Scientist: The starting design is an 87-residue minibinder against superoxide dismutase from Paniceae grasses, possibly just one domain of it.

Target: MAGKAGGLKGVALIGGGANSTVAGALHFFQDPSTGYTEVRGRVTGLSPGMHGFHIHVFGDTTNGCNSTGPHFNPHNKPHGAPIDDQRHVGDLGNIVANKDGVAEVLIRDLQISLSGPHSILGRAVVVHADPDDLGRGKHACITTAIIL

Starting binder: SYAETAIRLLRMALRRIRRLLRVEGLSASSPAVKKSFNQIEALLDVEFGDDPEIQKAIAEAESGDERALDRLQKLAERKLREAEAAQ

Predicted structure:
Amino acid sequence: MAGKAGGLKGVALIGGGANSTVAGALHFFQDPSTGYTEVRGRVTGLSPGMHGFHIHVFGDTTNGCNSTGPHFNPHNKPHGAPIDDQRHVGDLGNIVANKDGVAEVLIRDLQISLSGPHSILGRAVVVHADPDDLGRGKHACITTAIIL
Amino acid sequence: SYAETAIRLLRMALRRIRRLLRVEGLSASSPAVKKSFNQIEALLDVEFGDDPEIQKAIAEAESGDERALDRLQKLAERKLREAEAAQ
């Protein structure tokens, strides 16, 4: 996607607490010509494997993930995978950390947006310890950041 | 603007590095300092991952030297503003 004038951008700086190994940044770019929002970035310090990756409603990290609320779900849909028509807007699936604990994130999605009443700007991105199980179990959050 | 936001986040990460080094007395090789540099690297990577000036400035700043940290901050802020102006 081109980063030309008229495109909307956002950024989230990923950092765990003092005892956390997780660090990184996520960049958001919405191309007005296609409507896709691209999420690109790098997160390090993760355990190898899949980690659930979601947008939560509230950009309130004062109590870590506990203050960010539920998955962002403005259309009142059930939890789903990113390719499903039935999904929360915030359901971005998993990011994958390699053997060195590094996730190279590249997601293109039509449901998340940086404009309009359902903009994700000011909301939280959350990375979980475990894979996204499509709502079947409790997920521990390992890091969260406000999308600015 | 995006550039102003990225600059604010860059300054926040650099301030944390300075605090860790000067107030908490940690070495530049400590995990906490390395974590903050990982944030800075990730923050600058999308637009400047292939920029040799930025990459050299990051590598020099990883020593924890205050002049190197200052050079990185000024260089990255200038590059972020220049990239936005060119859009």

How does it sit?

Colleague: Two helices lie across the target's strands and a neighbouring loop. On the binder's first helix, Y2, T5 and L9 cover a patch around target V11. On the second, K35 and Q39 hydrogen-bond to target backbone, A42, L43 and V46 gather near target H27, and D45 and E47 form salt bridges. All structures and binding effects here are computed, not measured, and may be mistaken.

Scientist: How does the binder change V46S fare?

Colleague: It scores far below the starting design. Valine rests against target H27 and R40, while the serine version has no reliable predicted placement. A poorly partnered hydroxyl may be unwelcome there, but that is a guess.

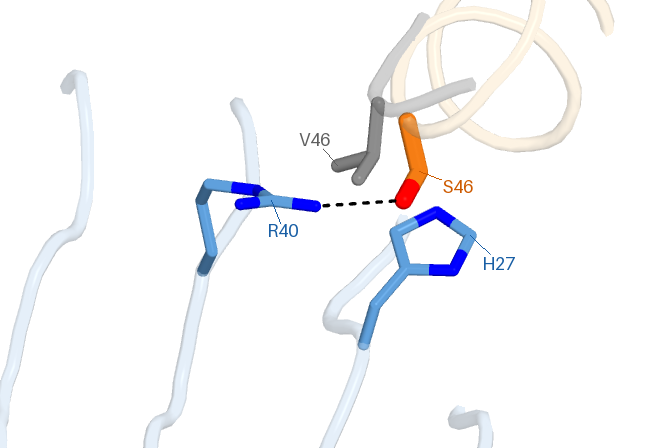
V46S beside target H27 and R40, with the old side chain gray, the new one orange and target residues blue. The close-ups each come from a single predicted structure, whose polar contacts are dashed; the text counts only contacts that most of the models share.

Scientist: What about K35Y, on the second helix?

Colleague: That candidate falls far below the start. Lysine hydrogen-bonds to the backbone of target G16, G17 and S20 and lies against T21. With tyrosine, the binder finds no convincing position, perhaps because a broad, rigid ring fits this loop badly.

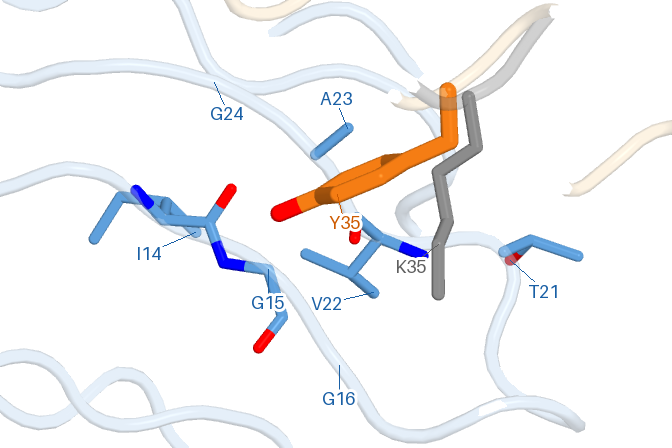
K35Y laid onto the earlier pose, near target I14 to G16 and T21 to G24.

Scientist: And E47I?

Colleague: Far below the starting design. Glutamate forms a salt bridge with target K9, which isoleucine cannot do, and the predicted complex becomes uncertain. The position seems to need a polar partner for the target.

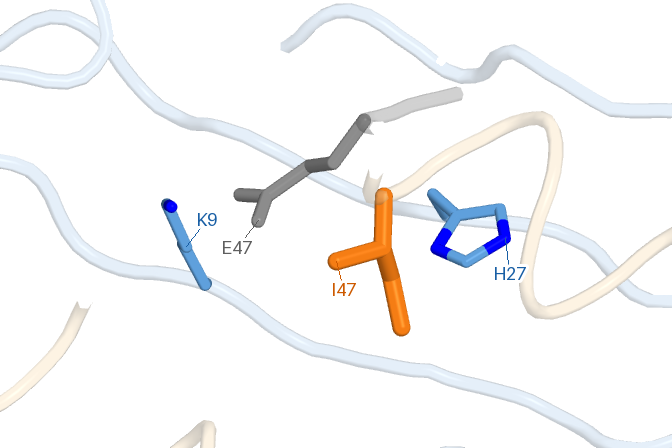
E47I laid onto the earlier pose, with target K9 and H27.

Scientist: What does A42M do?

Colleague: It puts the score far below the start. Alanine sits against target G24 and A25. Methionine keeps G24 and the backbone hydrogen bond to H27, but trades A25 for R42 and T44. Meanwhile, binder D45 loses its salt bridge to target R42, and binder Q39 leaves target A23. The longer side chain appears to disturb its neighbours.

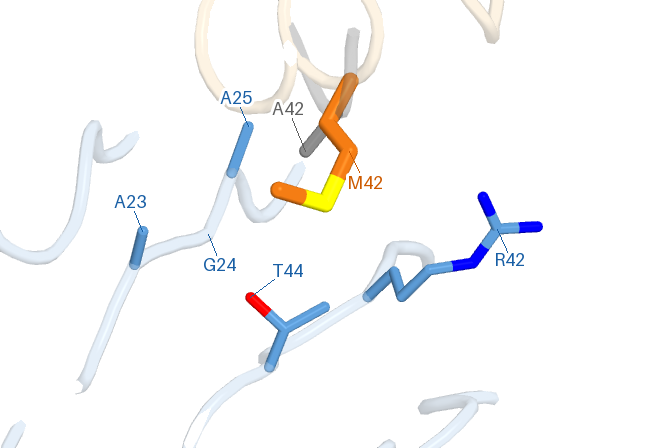
A42M among target A23, G24, A25, R42 and T44.

Scientist: And A42K, at the same position?

Colleague: This too scores far below the start. Alanine's close fit gives way to no dependable arrangement at all. Lysine is long, like methionine, and brings positive charge near target R42. Together, these changes suggest there is little spare room against the strand.

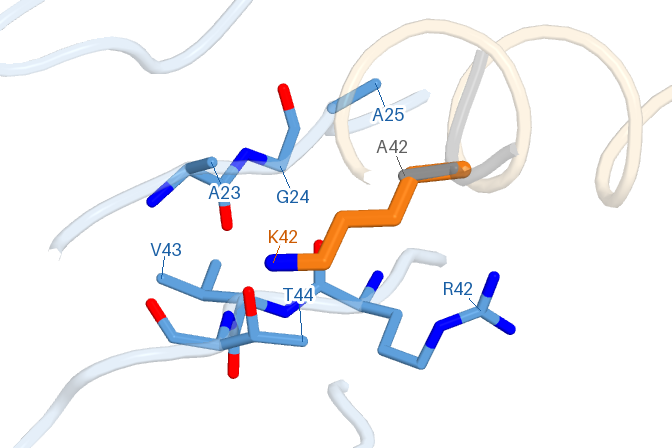
A42K laid onto the earlier pose, near target A23 to A25 and R42 to T44.

Scientist: How does V46F compare?

Colleague: It scores about level with the starting design, which stays the best design so far. Phenylalanine keeps valine's contacts with target H27 and R40 and also reaches A2. There is apparently space for a ring, but no predicted benefit.

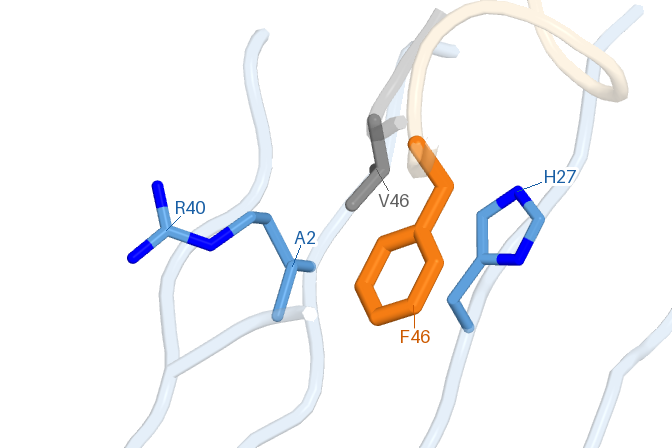
V46F with target A2, H27 and R40.

Scientist: On the first helix, what happens with Y2M?

Colleague: The score drops far below the start. Tyrosine spreads over target K9, G10 and V11 and hydrogen-bonds to H27. With methionine, the binder's placement is unresolved. The flat ring probably matters, although this change removes ring and hydroxyl together.

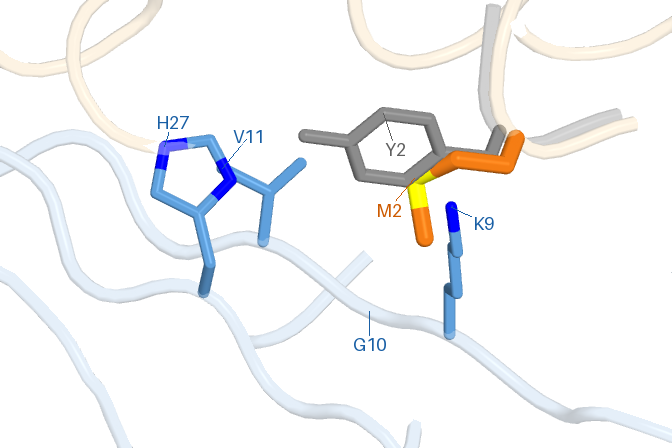
Y2M with target K9, G10, V11 and H27.

Scientist: And M12F, further along that helix?

Colleague: It comes in below the starting design. Methionine has no lasting contact with the target, and phenylalanine only grazes target L13. Binder L43 gains contact with target A25, so the contacts do not explain the decline.

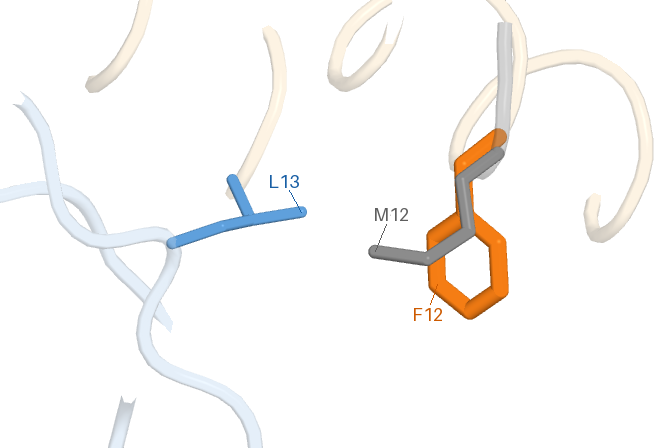
M12F near target L13.

Scientist: Where does K35L land?

Colleague: Roughly even with the start, so it is not kept. Leucine gives up lysine's hydrogen bonds to the loop but nestles against target T21 and A23, while binder Q39 gains a hydrogen bond to the backbone of target G15. These gains may offset the loss. Charge here seems dispensable, so tyrosine's problem is more plausibly its shape.

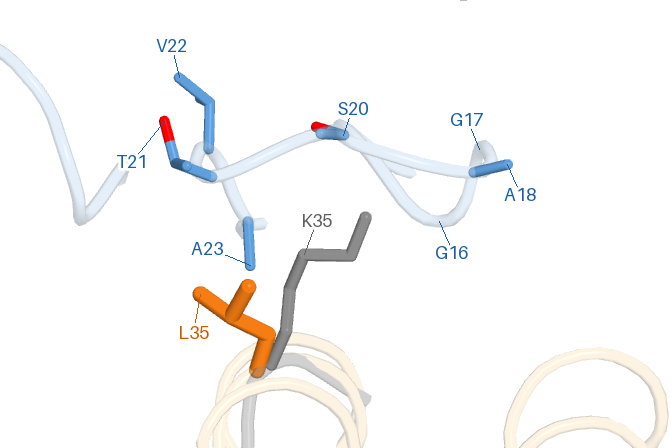
K35L beside target G16 to A18 and S20 to A23.

Scientist: What about L43K?

Colleague: Its score is far below the starting design's. Leucine's contact is a backbone hydrogen bond to target H27, which lysine could in principle keep, yet no trustworthy complex emerges. I infer that a charge is costly so near the target's nonpolar V11, L13 and A25.

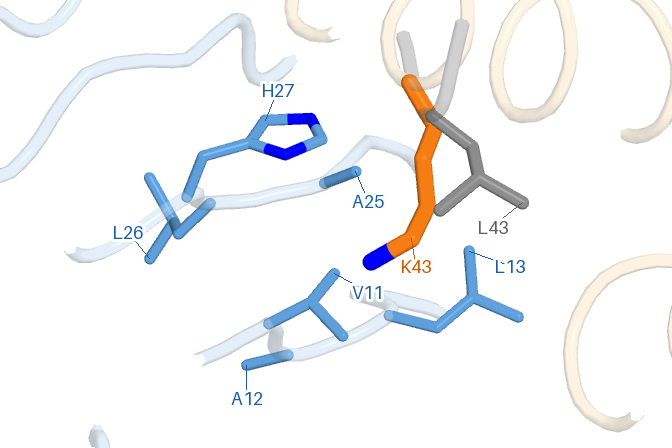
L43K laid onto the earlier pose, with target V11 to L13 and A25 to H27.

Scientist: How does E41P turn out?

Colleague: Below the start. Both glutamate and proline just brush target R42. Binder N38 and L43 pick up target T44 and A25 respectively, but binder K35 loses its hydrogen bond to target G17, and binder D45 no longer lies as snugly against R42. Proline lacks the backbone NH that a helix uses, so it may distort this one.

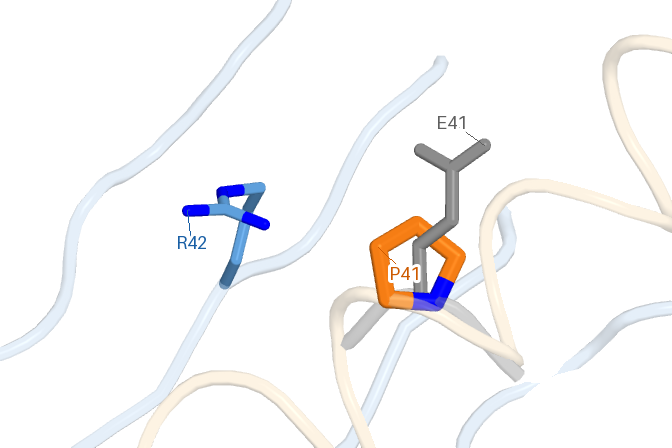
E41P near target R42.

Scientist: And L9F?

Colleague: That scores far below the starting design. Leucine fits against target V11 and L13, whereas phenylalanine leaves the binding position in doubt. Both are hydrophobic, so size or shape is the likely difficulty.

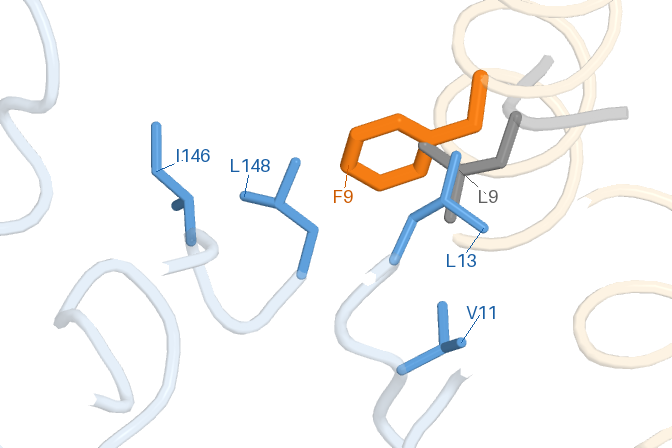
L9F with target V11, L13, I146 and L148.

Scientist: What does D45L do?

Colleague: It scores above the start and becomes the best design so far. Aspartate's salt bridge to target R42 disappears, but leucine still lies against that arginine, and binder L43 gains contact with target A25. An exposed salt bridge can be worth little because water competes for both charges. Leucine also favors a helix more than aspartate does, which may contribute.

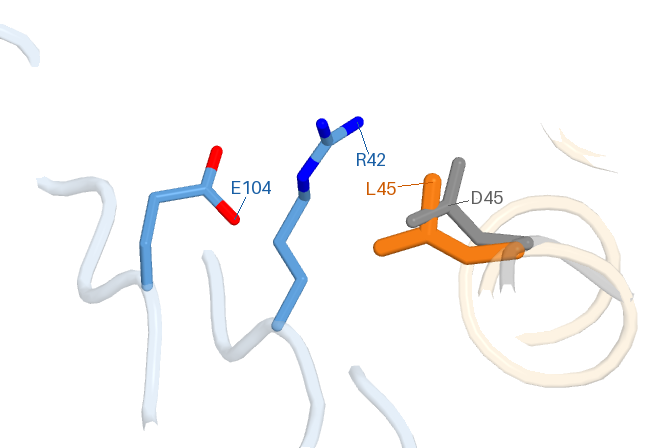
D45L with target R42 and E104.

Scientist: With D45L carried forward, how does G49F fare?

Colleague: Far below the best design so far. Neither residue in this binder loop makes steady contact with the target. Even so, binder K35 and Q87 lose hydrogen bonds to target G16 and K9 respectively, and binder L45 leaves target R42. Glycine may permit a backbone turn that phenylalanine strains.

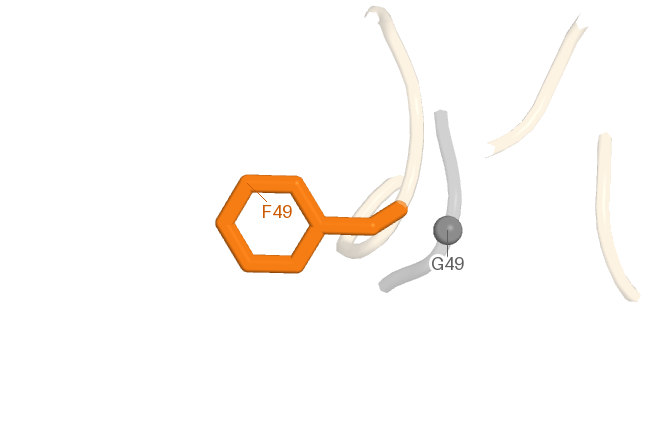
G49F, with no target residue close enough to be drawn.

Scientist: And L43R on the D45L design?

Colleague: The candidate ends up far below that design. Leucine now touches target A25 as well as bonding to H27 through the backbone, while arginine yields no credible docking. As with lysine, a long, charged side chain seems ill suited to this nonpolar surface.

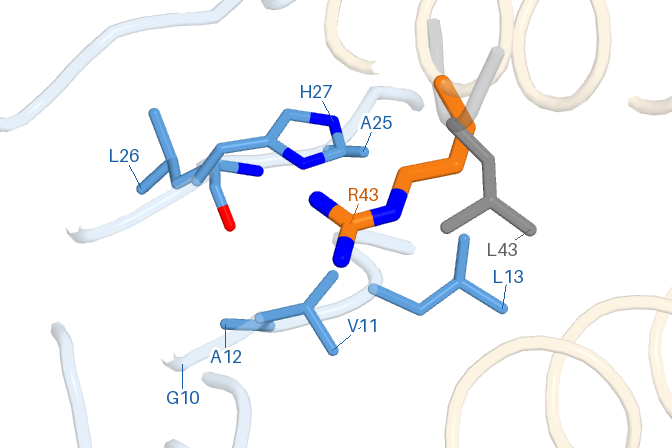
L43R laid onto the earlier pose, with target G10 to L13 and A25 to H27.

Scientist: What about V46G on the D45L design?

Colleague: It scores above the best design so far and replaces it. Valine's contacts with target H27 and R40 shrink to a light touch on H27. Binder R16 now rests against target G16 and hydrogen-bonds to its backbone, and binder Q39 bonds to the backbone of target G15. Binder Y2 and A42 lose their hydrogen bonds to target H27, and binder K35 loses its bond to G16.

Removing the side chain may let the binder settle differently. Bulk is apparently unnecessary here, so serine's result is hard to blame on small size alone, though serine comes without D45L.

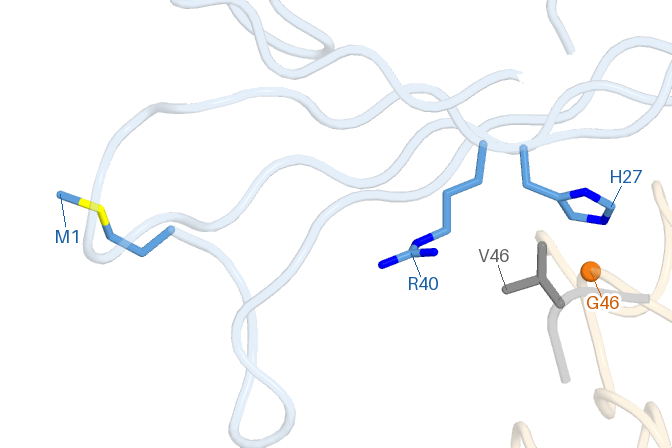
V46G with target M1, H27 and R40.

Scientist: Which design is best overall?

Colleague: The one with D45L and V46G. It scores far above the start, and its predicted interface is confident.

Final binder: SYAETAIRLLRMALRRIRRLLRVEGLSASSPAVKKSFNQIEALLLGEFGDDPEIQKAIAEAESGDERALDRLQKLAERKLREAEAAQ

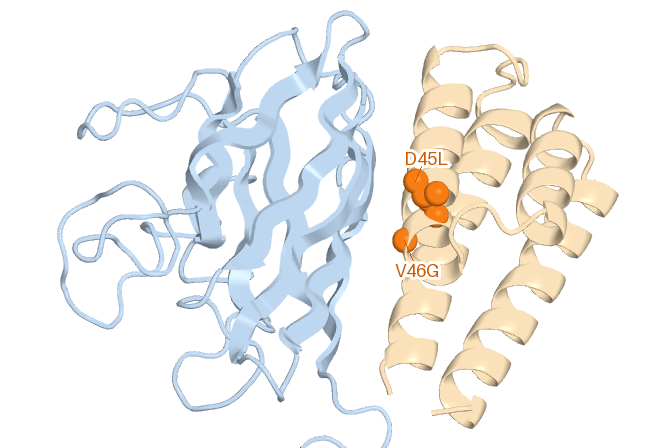
The whole final complex, with the target pale blue, the binder pale orange and side chains that differ from the start as orange spheres.

Scientist: So what does this target want from a binder?

Colleague: The predictions favor close, largely nonpolar cover for its strands. That means an aromatic ring at binder Y2 over target K9 to V11, compact T5 against target L148, and leucine at L9 against target V11, L13 and L148. Binder A42 is best left small against target G24 and A25, and L43 hydrophobic.

Around that cover, they favor hydrogen-bond donors at binder R16, K35 and Q39 for the target backbone from I14 to S20, although leucine can stand in for K35. Binder E47 should stay polar, and in the final design it hydrogen-bonds to target H27. Leucine is favored at binder position 45, despite having no steady target contact in the final complex, with glycine beside it at 46.

In the binder, they argue against long side chains at 42, positive charge at 43, aromatic rings at 9, 12, 35 and 49, serine at 46, and proline at 41 within the second helix.